# An antibody Fv against a VbhA domain protein

## The starting design and how it sits

The starting design is an antibody Fv of 221 residues, modelled against a largely helical face of an antitoxin VbhA domain-containing protein from Micrococcales.

Target sequence: MTLDDLLQSYAAGAVDRAQLVDELVRWNYAPQARPADELDDLLVDPPGSFADVEHALRQGLIDDALFDEVADRIEAEATA

Starting design: VH: QVQLTESGPGLVAPSQSLSITCTVSGFSSYVPANHWVRQPPGKGLEWLVVIWASGSADYNSALKSRLSISKDNSKSQVFLKMNSLQTDDTAMYYCARGSAMKYWGQGTTLTVSS VL: DIELTQSPATLSVTPGDSVSLSCRASQSVSNNLHWYQQKSHESPRLLIKYVSESLSGIPSRFSGSGSGTDFTLSINSVETEDFGMYFCQQSYSDSWTFGGGTKLEIK

Predicted starting complex, target first:
């Protein structure tokens, strides 16, 4: 199951909010791309990175409170 | 814990550009949004811009033409550039972090004066 | 842009009083409304997120309520450390805005 499959399953009602949050918090995200120099403005994040969750937010598949909860829990674990 | 430190030039002449840096420590490298917020002396807060984990940005609509934001994850730094400075851009500039702005730096003062 | 109107502009109270601060949005912001405190010479501090969500380290005397366009921050039994500015902020639109603030001061 891909990250996009999970997000679409939530949008379709097959996965509830609590389950989605738990899955997104535990998800093993692909590393995000980064610029190499000033001319590398065409860089695109790979599939399965956290950018997919941000994209889902911007598309309205998830709401801001859900996104914030996921981000907050991930950051809390990283600082523990 | 998460800590944010702003650094900037302090004093800049009108029509010049501002460049300020937020250095972030104690955080996961892949998750939260980073913001810039300013506060003129004796006045309220004005949100300027956010950069998301993806590198996408959203800007205060009134200031969008003068602002740019970027970041360097390897240095844990976020950069704000603001062009065409005027005296009314004099303010405290804060960086903040999180989808809700939970973490704030101490701010850096910018004075725009000839 | 979504305008946030805070009232009253200044609220003068005695420690121990309970107070309510109002934030009204020019259009619905759903639940994307947050409250910040700023004491003199300090950075803003997030008090309440998403209308009513509490945060670790924020005293339980702070609570939030409302929906859509009308929101309230309540402080039960104000303490001397609570005096300062309070701002609401919306994150619903692509261009985030703060309210003008309410000053909470000692009577």
């Amino acid at each position: 199951m891909t990250l996009d499959d999970l997000l679409q399953s939530y949008a379709a009602g097959a996965v509830d909010r609590a389950q989605l949050v738990d899955e997104l918090v535990r998800w093993n995200y692909a590393p995000q791309a980064r610029p190499a120099d000033e001319l590398d403005d065409l860089l695109v994040d790979p599939p399965g990175s956290f950018a997919d969750v941000e994209h889902a937010l911007r598309q309205g598949l998830i709401d801001d409170a859900l996104f914030d909860e996921v981000a907050d829990r991930i950051e809390a674990e990283a600082t523990a | 814990q998460v800590q944010l430190t702003e650094s900037g030039p302090g004093l800049v002449a009108p029509s010049q550009s501002l460049s300020i840096t937020c250095t972030v420590s104690g955080f996961s490298s892949y998750v939260p949004a980073n913001h810039w917020v300013r506060q003129p002396p004796g006045k309220g807060l004005e949100w300027l811009v956010v950069i998301w984990a993806s590198g996408s940005a959203d800007y205060n609509s009134a200031l969008k033409s003068r602002l740019s934001i970027s970041k360097d994850n390897s240095k844990s730094q976020v950069f704000l550039k603001m062009n065409s400075l005027q005296t009314d851009d004099t303010a405290m500039y804060y960086c903040a972090r999180g989808s809700a702005m939970k973490y704030w730096g101490q701010g850096t003062t910018l004075t725009v004066s000839s | 842009d979504i305008e946030l109107t805070q009232s009253p502009a200044t609220l003068s109270v005695t420690p121990g009083d309970s107070v309510s601060l109002s934030c009204r949005a020019s259009q619905s912001v759903s639940n994307n409304l947050h409250w910040y405190q700023q004491k003199s010479h300090e950075s803003p501090r997030l008090l309440i997120k998403y209308v009513s969500e509490s945060l670790s380290g924020i005293p339980s005397r702070f609570s939030g309520s409302g929906s859509g366009t009308d929101f309230t921050l309540s402080i039960n039994s104000v303490e001397t450390e609570d005096f300062g500015m309070y701002f609401c902020q919306q994150s619903y639109s692509d261009s985030w805005t703060f309210g003008g603030g309410t000053k909470l001061e000692i009577k």

Binder residues carry H: or L: for the heavy or light chain, and residues without a prefix belong to the target. Numbering runs sequentially along each chain and follows no antibody scheme. All structures and binding outcomes here are computed predictions, with nothing measured.

In CDR-H2, H:Trp52 rests against Glu54, Arg58 and Phe67, H:Ala53 and H:Ser54 hydrogen-bond to Glu54, and H:Asp58 forms a salt bridge with Arg58. In CDR-H1, H:Tyr30 leans on Ile74. CDR-H3 pairs H:Arg97 with Glu75, sets H:Ser99 against Phe67 and bonds to Asp68 through the backbone of H:Ala100. The light chain covers an acidic stretch, with L:Asn32 and L:Tyr50 at Asp64 and L:Lys49 bridging to Asp68 and Asp72.

Each candidate is built from the incumbent, the best design so far, and compared with it.

## The heavy chain around Arg58 and Gln32

H:W52F shrinks the CDR-H2 ring that lies against Glu54, Arg58 and Phe67. Computationally, this candidate binds unfavorably compared with the incumbent. It has no reliable placement on the target, so its contacts cannot be read. Phenylalanine may be too small to cover the surface that the indole spans.

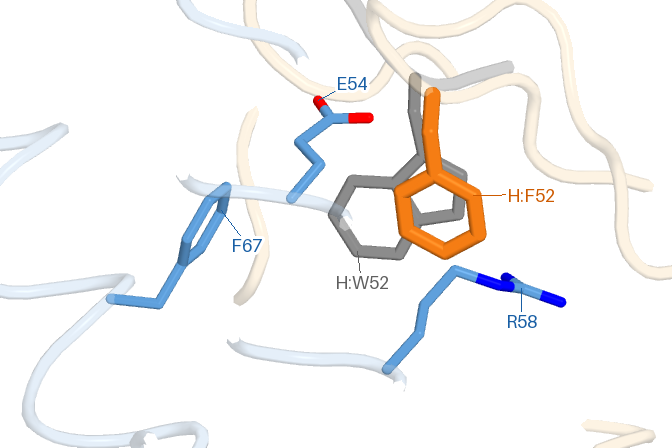
H:W52F beside Glu54, Arg58 and Phe67, with the old side chain in gray, the new one in orange and target residues in blue. Dashes in these pictures mark polar contacts in a single prediction; the description keeps to bonds found in a majority of the models.

H:S56D puts a carboxylate on a CDR-H2 position where serine only grazes Arg58. The predicted verdict is beneficial, and the change is carried forward. H:Asp56 lightly brushes His55 and Arg58 without forming a salt bridge. A loose electrostatic attraction to the arginine is a plausible source of the gain.

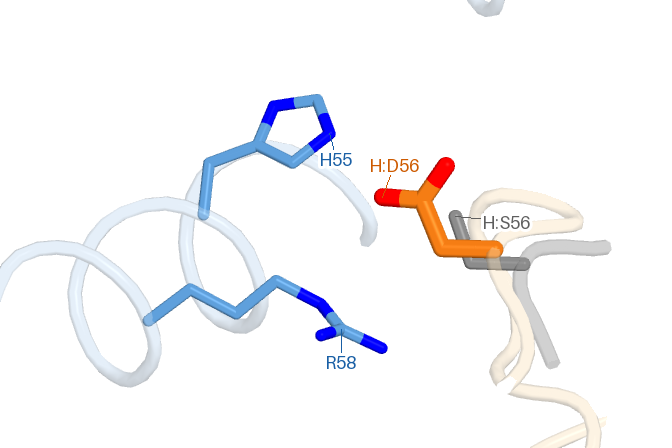
H:S56D with the target's His55 and Arg58.

H:S29Y places a large aromatic in CDR-H1, where serine makes glancing contact with Gln32. The binder is now predicted to engage the target less readily. The tyrosine finds no lasting partner, H:Tyr30 loses a contact it makes with Gln32 in the incumbent, and the salt bridge from H:Arg97 to Glu75 disappears. The added bulk seems to shift the loop while offering nothing in return.

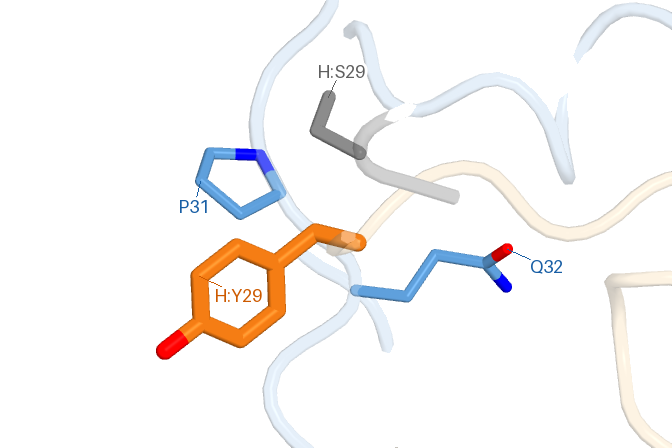
H:S29Y with the target's Pro31 and Gln32.

## CDR-L1 at Asp64

L:N32W replaces an asparagine that both touches Asp64 and hydrogen-bonds to it. The computed call is that binding is sharply down. No dependable bound arrangement emerges. An indole probably cannot fit where the small amide does, or offer its hydrogen bond from the same place.

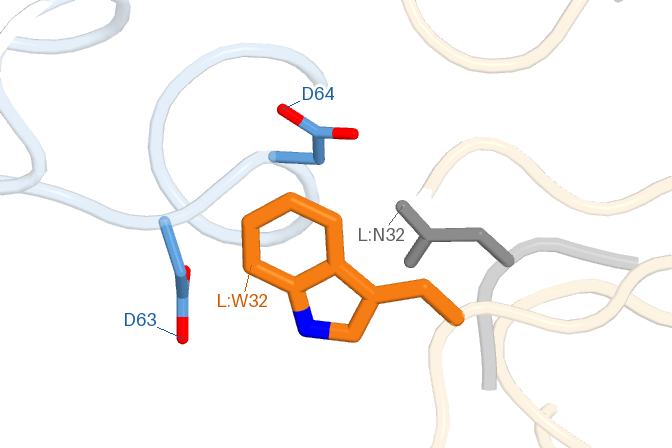
L:N32W with the target's Asp63 and Asp64.

L:N32D keeps the shape of that asparagine but turns the amide facing Asp64 into an acid. In terms of predicted binding, it is a step backward from the incumbent. The placement is again uncertain. Aspartate lacks the side-chain hydrogen-bond donor and would set one negative charge beside another, so matching the size appears insufficient.

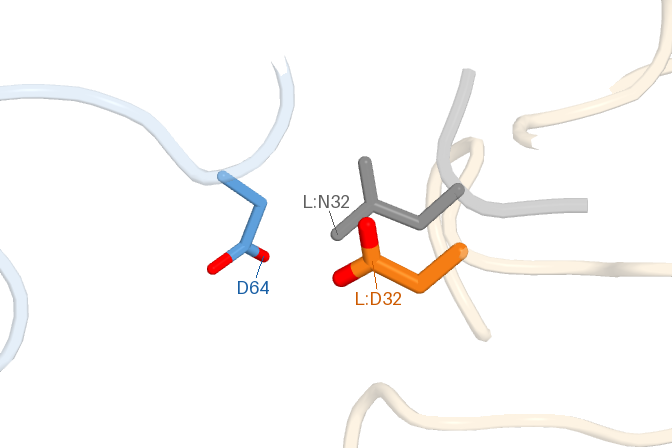
L:N32D with the target's Asp64.

## The heavy loops at Arg58, Phe67 and Ile74

H:D58A removes the CDR-H2 carboxylate that pairs with the target's Arg58. For this candidate, we'd expect binding to be weaker than the incumbent's. The complex is poorly defined, which suggests that the salt bridge helps locate the loop and that nearby H:Asp56 cannot stand in for it.

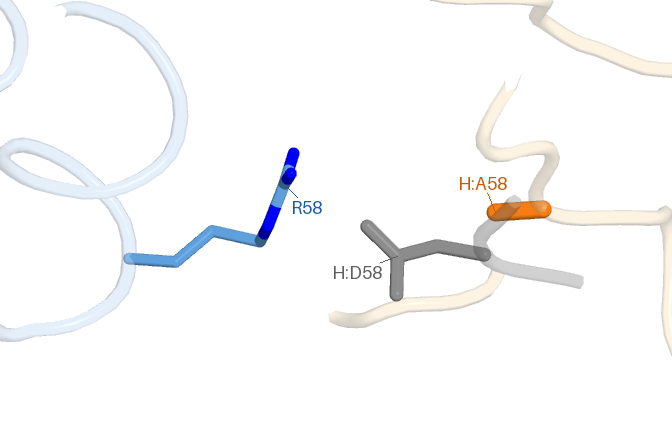
H:D58A with the target's Arg58.

H:S99I brings a branched hydrophobe into CDR-H3, where the incumbent's serine touches Phe67 and hydrogen-bonds to Asp68. In the computation, its binding compares unfavorably with the incumbent's. Isoleucine contacts Asp64, Phe67 and Asp68, and its backbone bonds to Asp68. H:Trp52 also reaches Leu57, and L:Tyr50 gains a hydrogen bond to Asp68. However, L:Lys49 loses its salt bridge to Asp68, and packing is lost between H:Ser54 and Ala51 and between L:Asn32 and Asp64. Crowding these acids with a nonpolar group likely costs more than the new contacts repay.

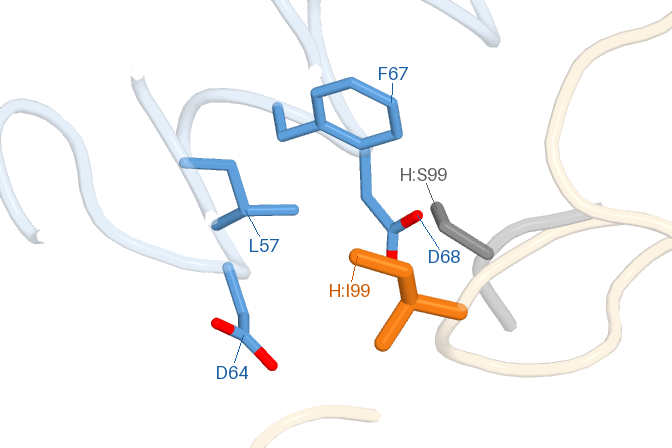
H:S99I among the target's Leu57, Asp64, Phe67 and Asp68.

H:Y30R exchanges the CDR-H1 ring resting on Gln32 and Ile74 for a long cation. The modelled verdict is strongly detrimental. With no trustworthy pose, the cause is unclear. A charged group may be poorly accommodated near hydrophobic Ile74, even on a target that is acidic overall.

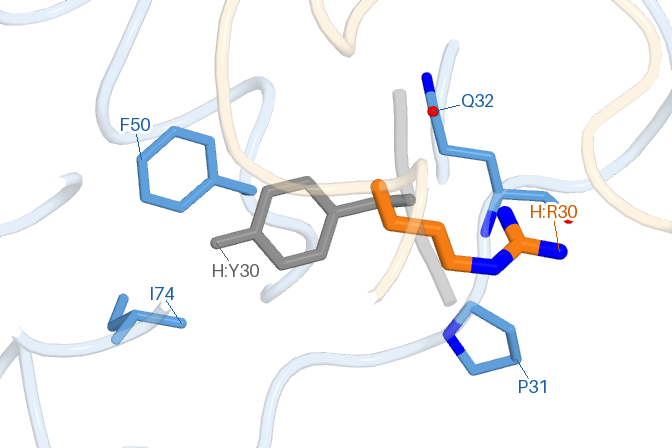
H:Y30R with the target's Pro31, Gln32, Phe50 and Ile74.

## The acidic stretch from Asp64 to Asp72

L:Y50E changes the CDR-L2 tyrosine that lies across Asp64, Ala65 and Asp68 and hydrogen-bonds to the backbone of Asp64. The binder is now expected to bind far less readily. It settles into no clear position. Losing the ring's flat packing surface is a likely cause, and repulsion from the aspartates may add to it.

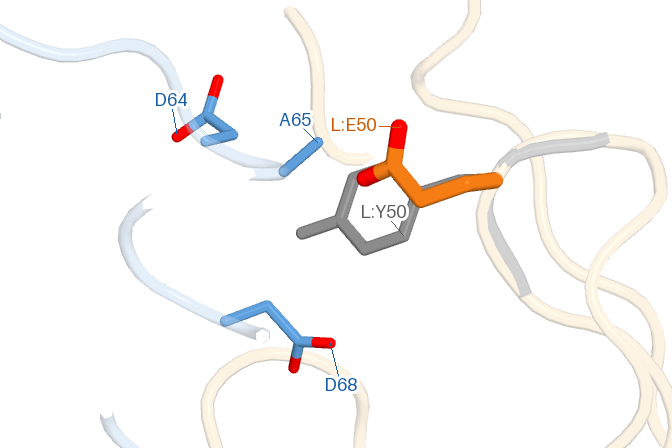
L:Y50E laid onto the earlier design's pose, with Asp64, Ala65 and Asp68.

H:K102F swaps a CDR-H3 lysine that only skims Asp72 for an aromatic. Here the prediction is that binding is steeply down. The candidate has no convincing pose, and so faint an original contact does not explain a loss this large. The lysine may contribute charge attraction at a distance, or help maintain the loop's shape.

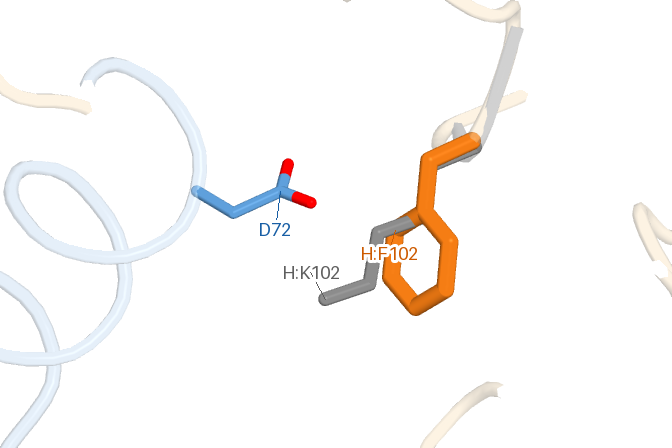
H:K102F with the target's Asp72.

L:Y50K puts a positive charge in place of the tyrosine covering Asp64, Ala65 and Asp68. In terms of modelled binding, this is a long step backward. The bound geometry is unresolved. Since both charges do poorly here, the position probably depends on the tyrosine's shape and its hydrogen bond to the target backbone, which a complementary charge cannot replace.

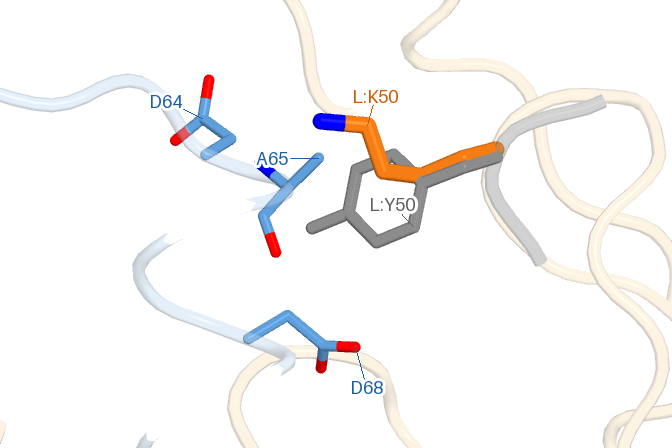
L:Y50K laid onto the earlier design's pose, with Asp64, Ala65 and Asp68.

## The heavy loops along the helix from Phe67 to Glu75

H:Y30N substitutes a small neutral amide for the ring that touches Gln32 and Ile74. We'd expect this candidate to bind more strongly than the incumbent, and H:S56D+H:Y30N takes its place. The asparagine has no persistent target contact. Elsewhere, H:Val2 comes to rest on Glu75, and L:Glu53 is no longer close to the like-charged Asp68. The benefit may be indirect, through a small reseating of the Fv. The ring is evidently dispensable, so arginine's predicted loss here likely comes from its own length or charge.

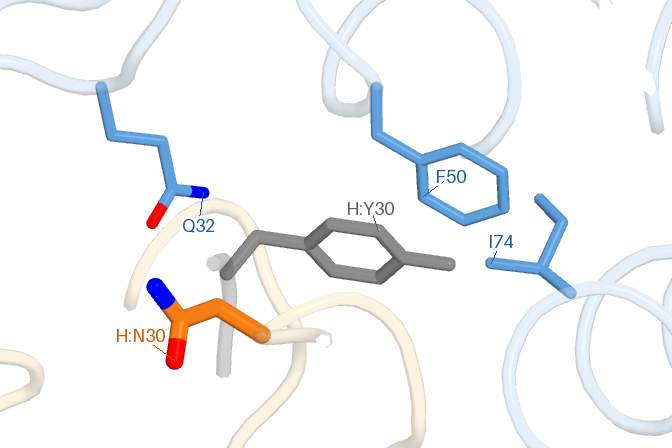
H:Y30N with the target's Gln32, Phe50 and Ile74.

H:W52F is now made in this incumbent, where the tryptophan's packing is confined to Phe67. Computationally, the candidate binds much less favorably. The phenylalanine touches Glu54 instead of Phe67, and H:Ser99 loses its hydrogen bond to Asp68. Both backgrounds thus favor tryptophan, plausibly because its larger ring reaches Phe67.

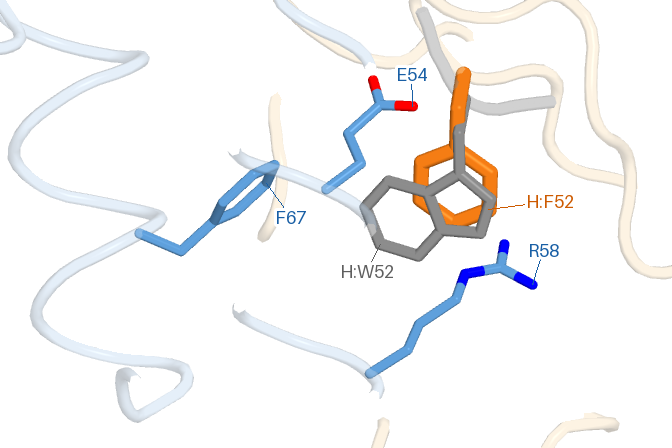
H:W52F with the target's Glu54, Arg58 and Phe67.

H:V31A trims a CDR-H1 valine nestled against Phe50, Ala71 and Ile74. The computed verdict is detrimental. Alanine keeps the same partners, so their identity does not explain the loss. It presumably fills this hydrophobic patch less completely.

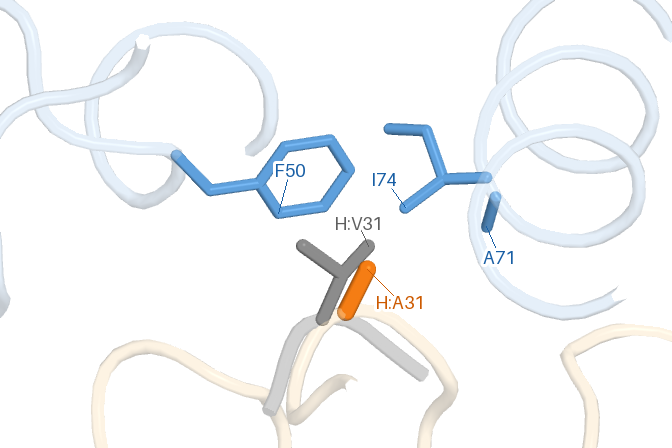
H:V31A with the target's Phe50, Ala71 and Ile74.

H:S99R puts a long basic side chain in place of the serine that meets Phe67 and bonds to Asp68. The binder is predicted to bind much less readily, and no credible pose is found. Taken with the isoleucine result, this suggests a tight site that suits a small polar residue, despite the acids nearby.

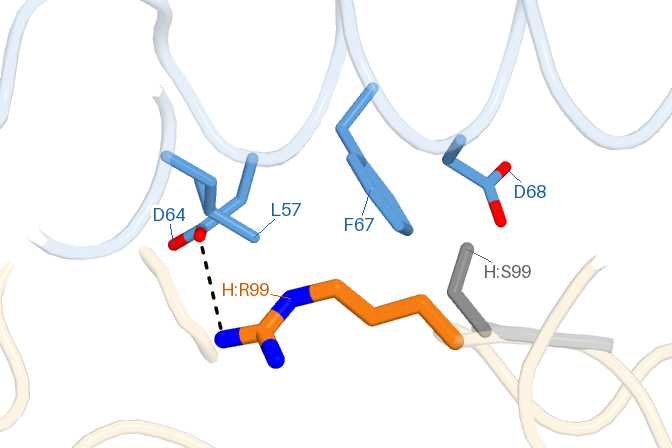
H:S99R among the target's Leu57, Asp64, Phe67 and Asp68.

H:P32Y replaces a CDR-H1 proline that sits against Glu75. The computed call is that binding is up by a wide margin, and the change is kept. Tyrosine lies along Ala71, Asp72 and Glu75 and hydrogen-bonds to Asp72. Glu75 gives up its contact with H:Val2 and its salt bridge with H:Arg97, and bonds instead to the backbones of H:Ser28 and H:Ser29 and to the H:Ser29 side chain. The ring probably adds useful surface, while removing proline may free the loop to close around Glu75.

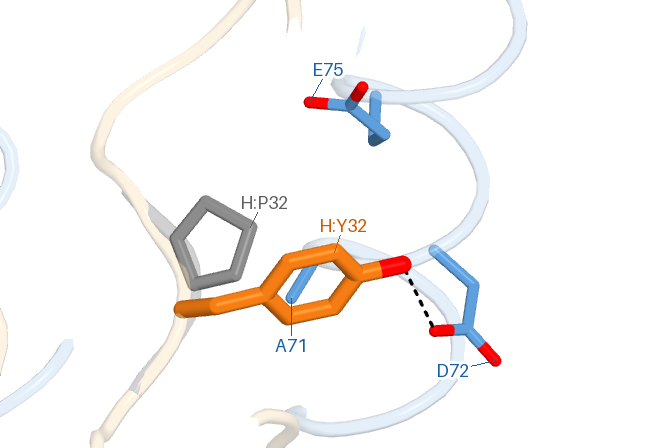
H:P32Y with the target's Ala71, Asp72 and Glu75.

## The whole interface

The best design is H:S56D+H:Y30N+H:P32Y. It is predicted to bind far better than the starting design, and its interface is modelled with confidence.

Final design: VH: QVQLTESGPGLVAPSQSLSITCTVSGFSSNVYANHWVRQPPGKGLEWLVVIWASGDADYNSALKSRLSISKDNSKSQVFLKMNSLQTDDTAMYYCARGSAMKYWGQGTTLTVSS VL: DIELTQSPATLSVTPGDSVSLSCRASQSVSNNLHWYQQKSHESPRLLIKYVSESLSGIPSRFSGSGSGTDFTLSINSVETEDFGMYFCQQSYSDSWTFGGGTKLEIK

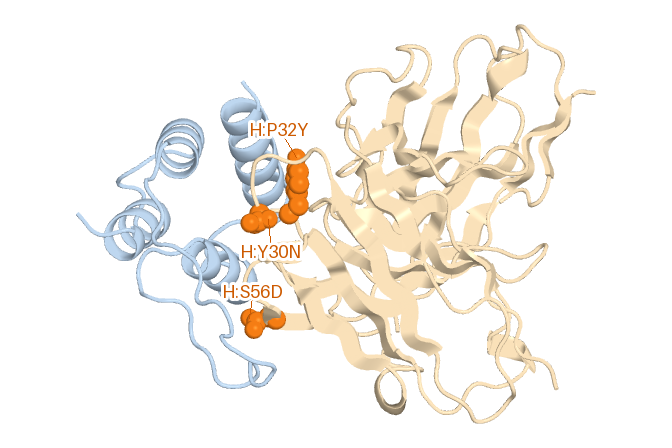
The final complex, with the target in pale blue, the binder in pale orange and the side chains changed by H:S56D+H:Y30N+H:P32Y as orange spheres.

The predictions favor aromatic rings at specific sites along the target's helices: H:Tyr32 over Ala71, Asp72 and Glu75, H:Trp52 against Glu54 and Phe67, and L:Tyr50 across Asp64, Ala65 and Asp68. They prefer valine to alanine at H:31, where it meets the hydrophobic patch, and a small neutral amide next door at H:30.

Small polar side chains are favored at H:Ser29, H:Ser99 and L:Asn32, close to the target's carboxylates. Acids suit the neighborhood of Arg58, with H:Asp58 making the salt bridge and H:Asp56 nearby, while lysine is preferred to phenylalanine at H:102. The salt bridges of L:Lys49 and the hydrogen bonds from H:Ala53, H:Ser54 and H:Ala100 appear in both the starting and final models, though no candidate changes those residues. L:Glu53 is back near Asp68 in the final model, a possible repulsion that remains untested.

The predictions argue against bulk at the small polar sites, an acid facing Asp64, and shrinking H:Trp52. They also disfavor adding positive charge simply because the target is acidic: arginine at H:30 or H:99 and lysine at L:50 each bring a large predicted loss.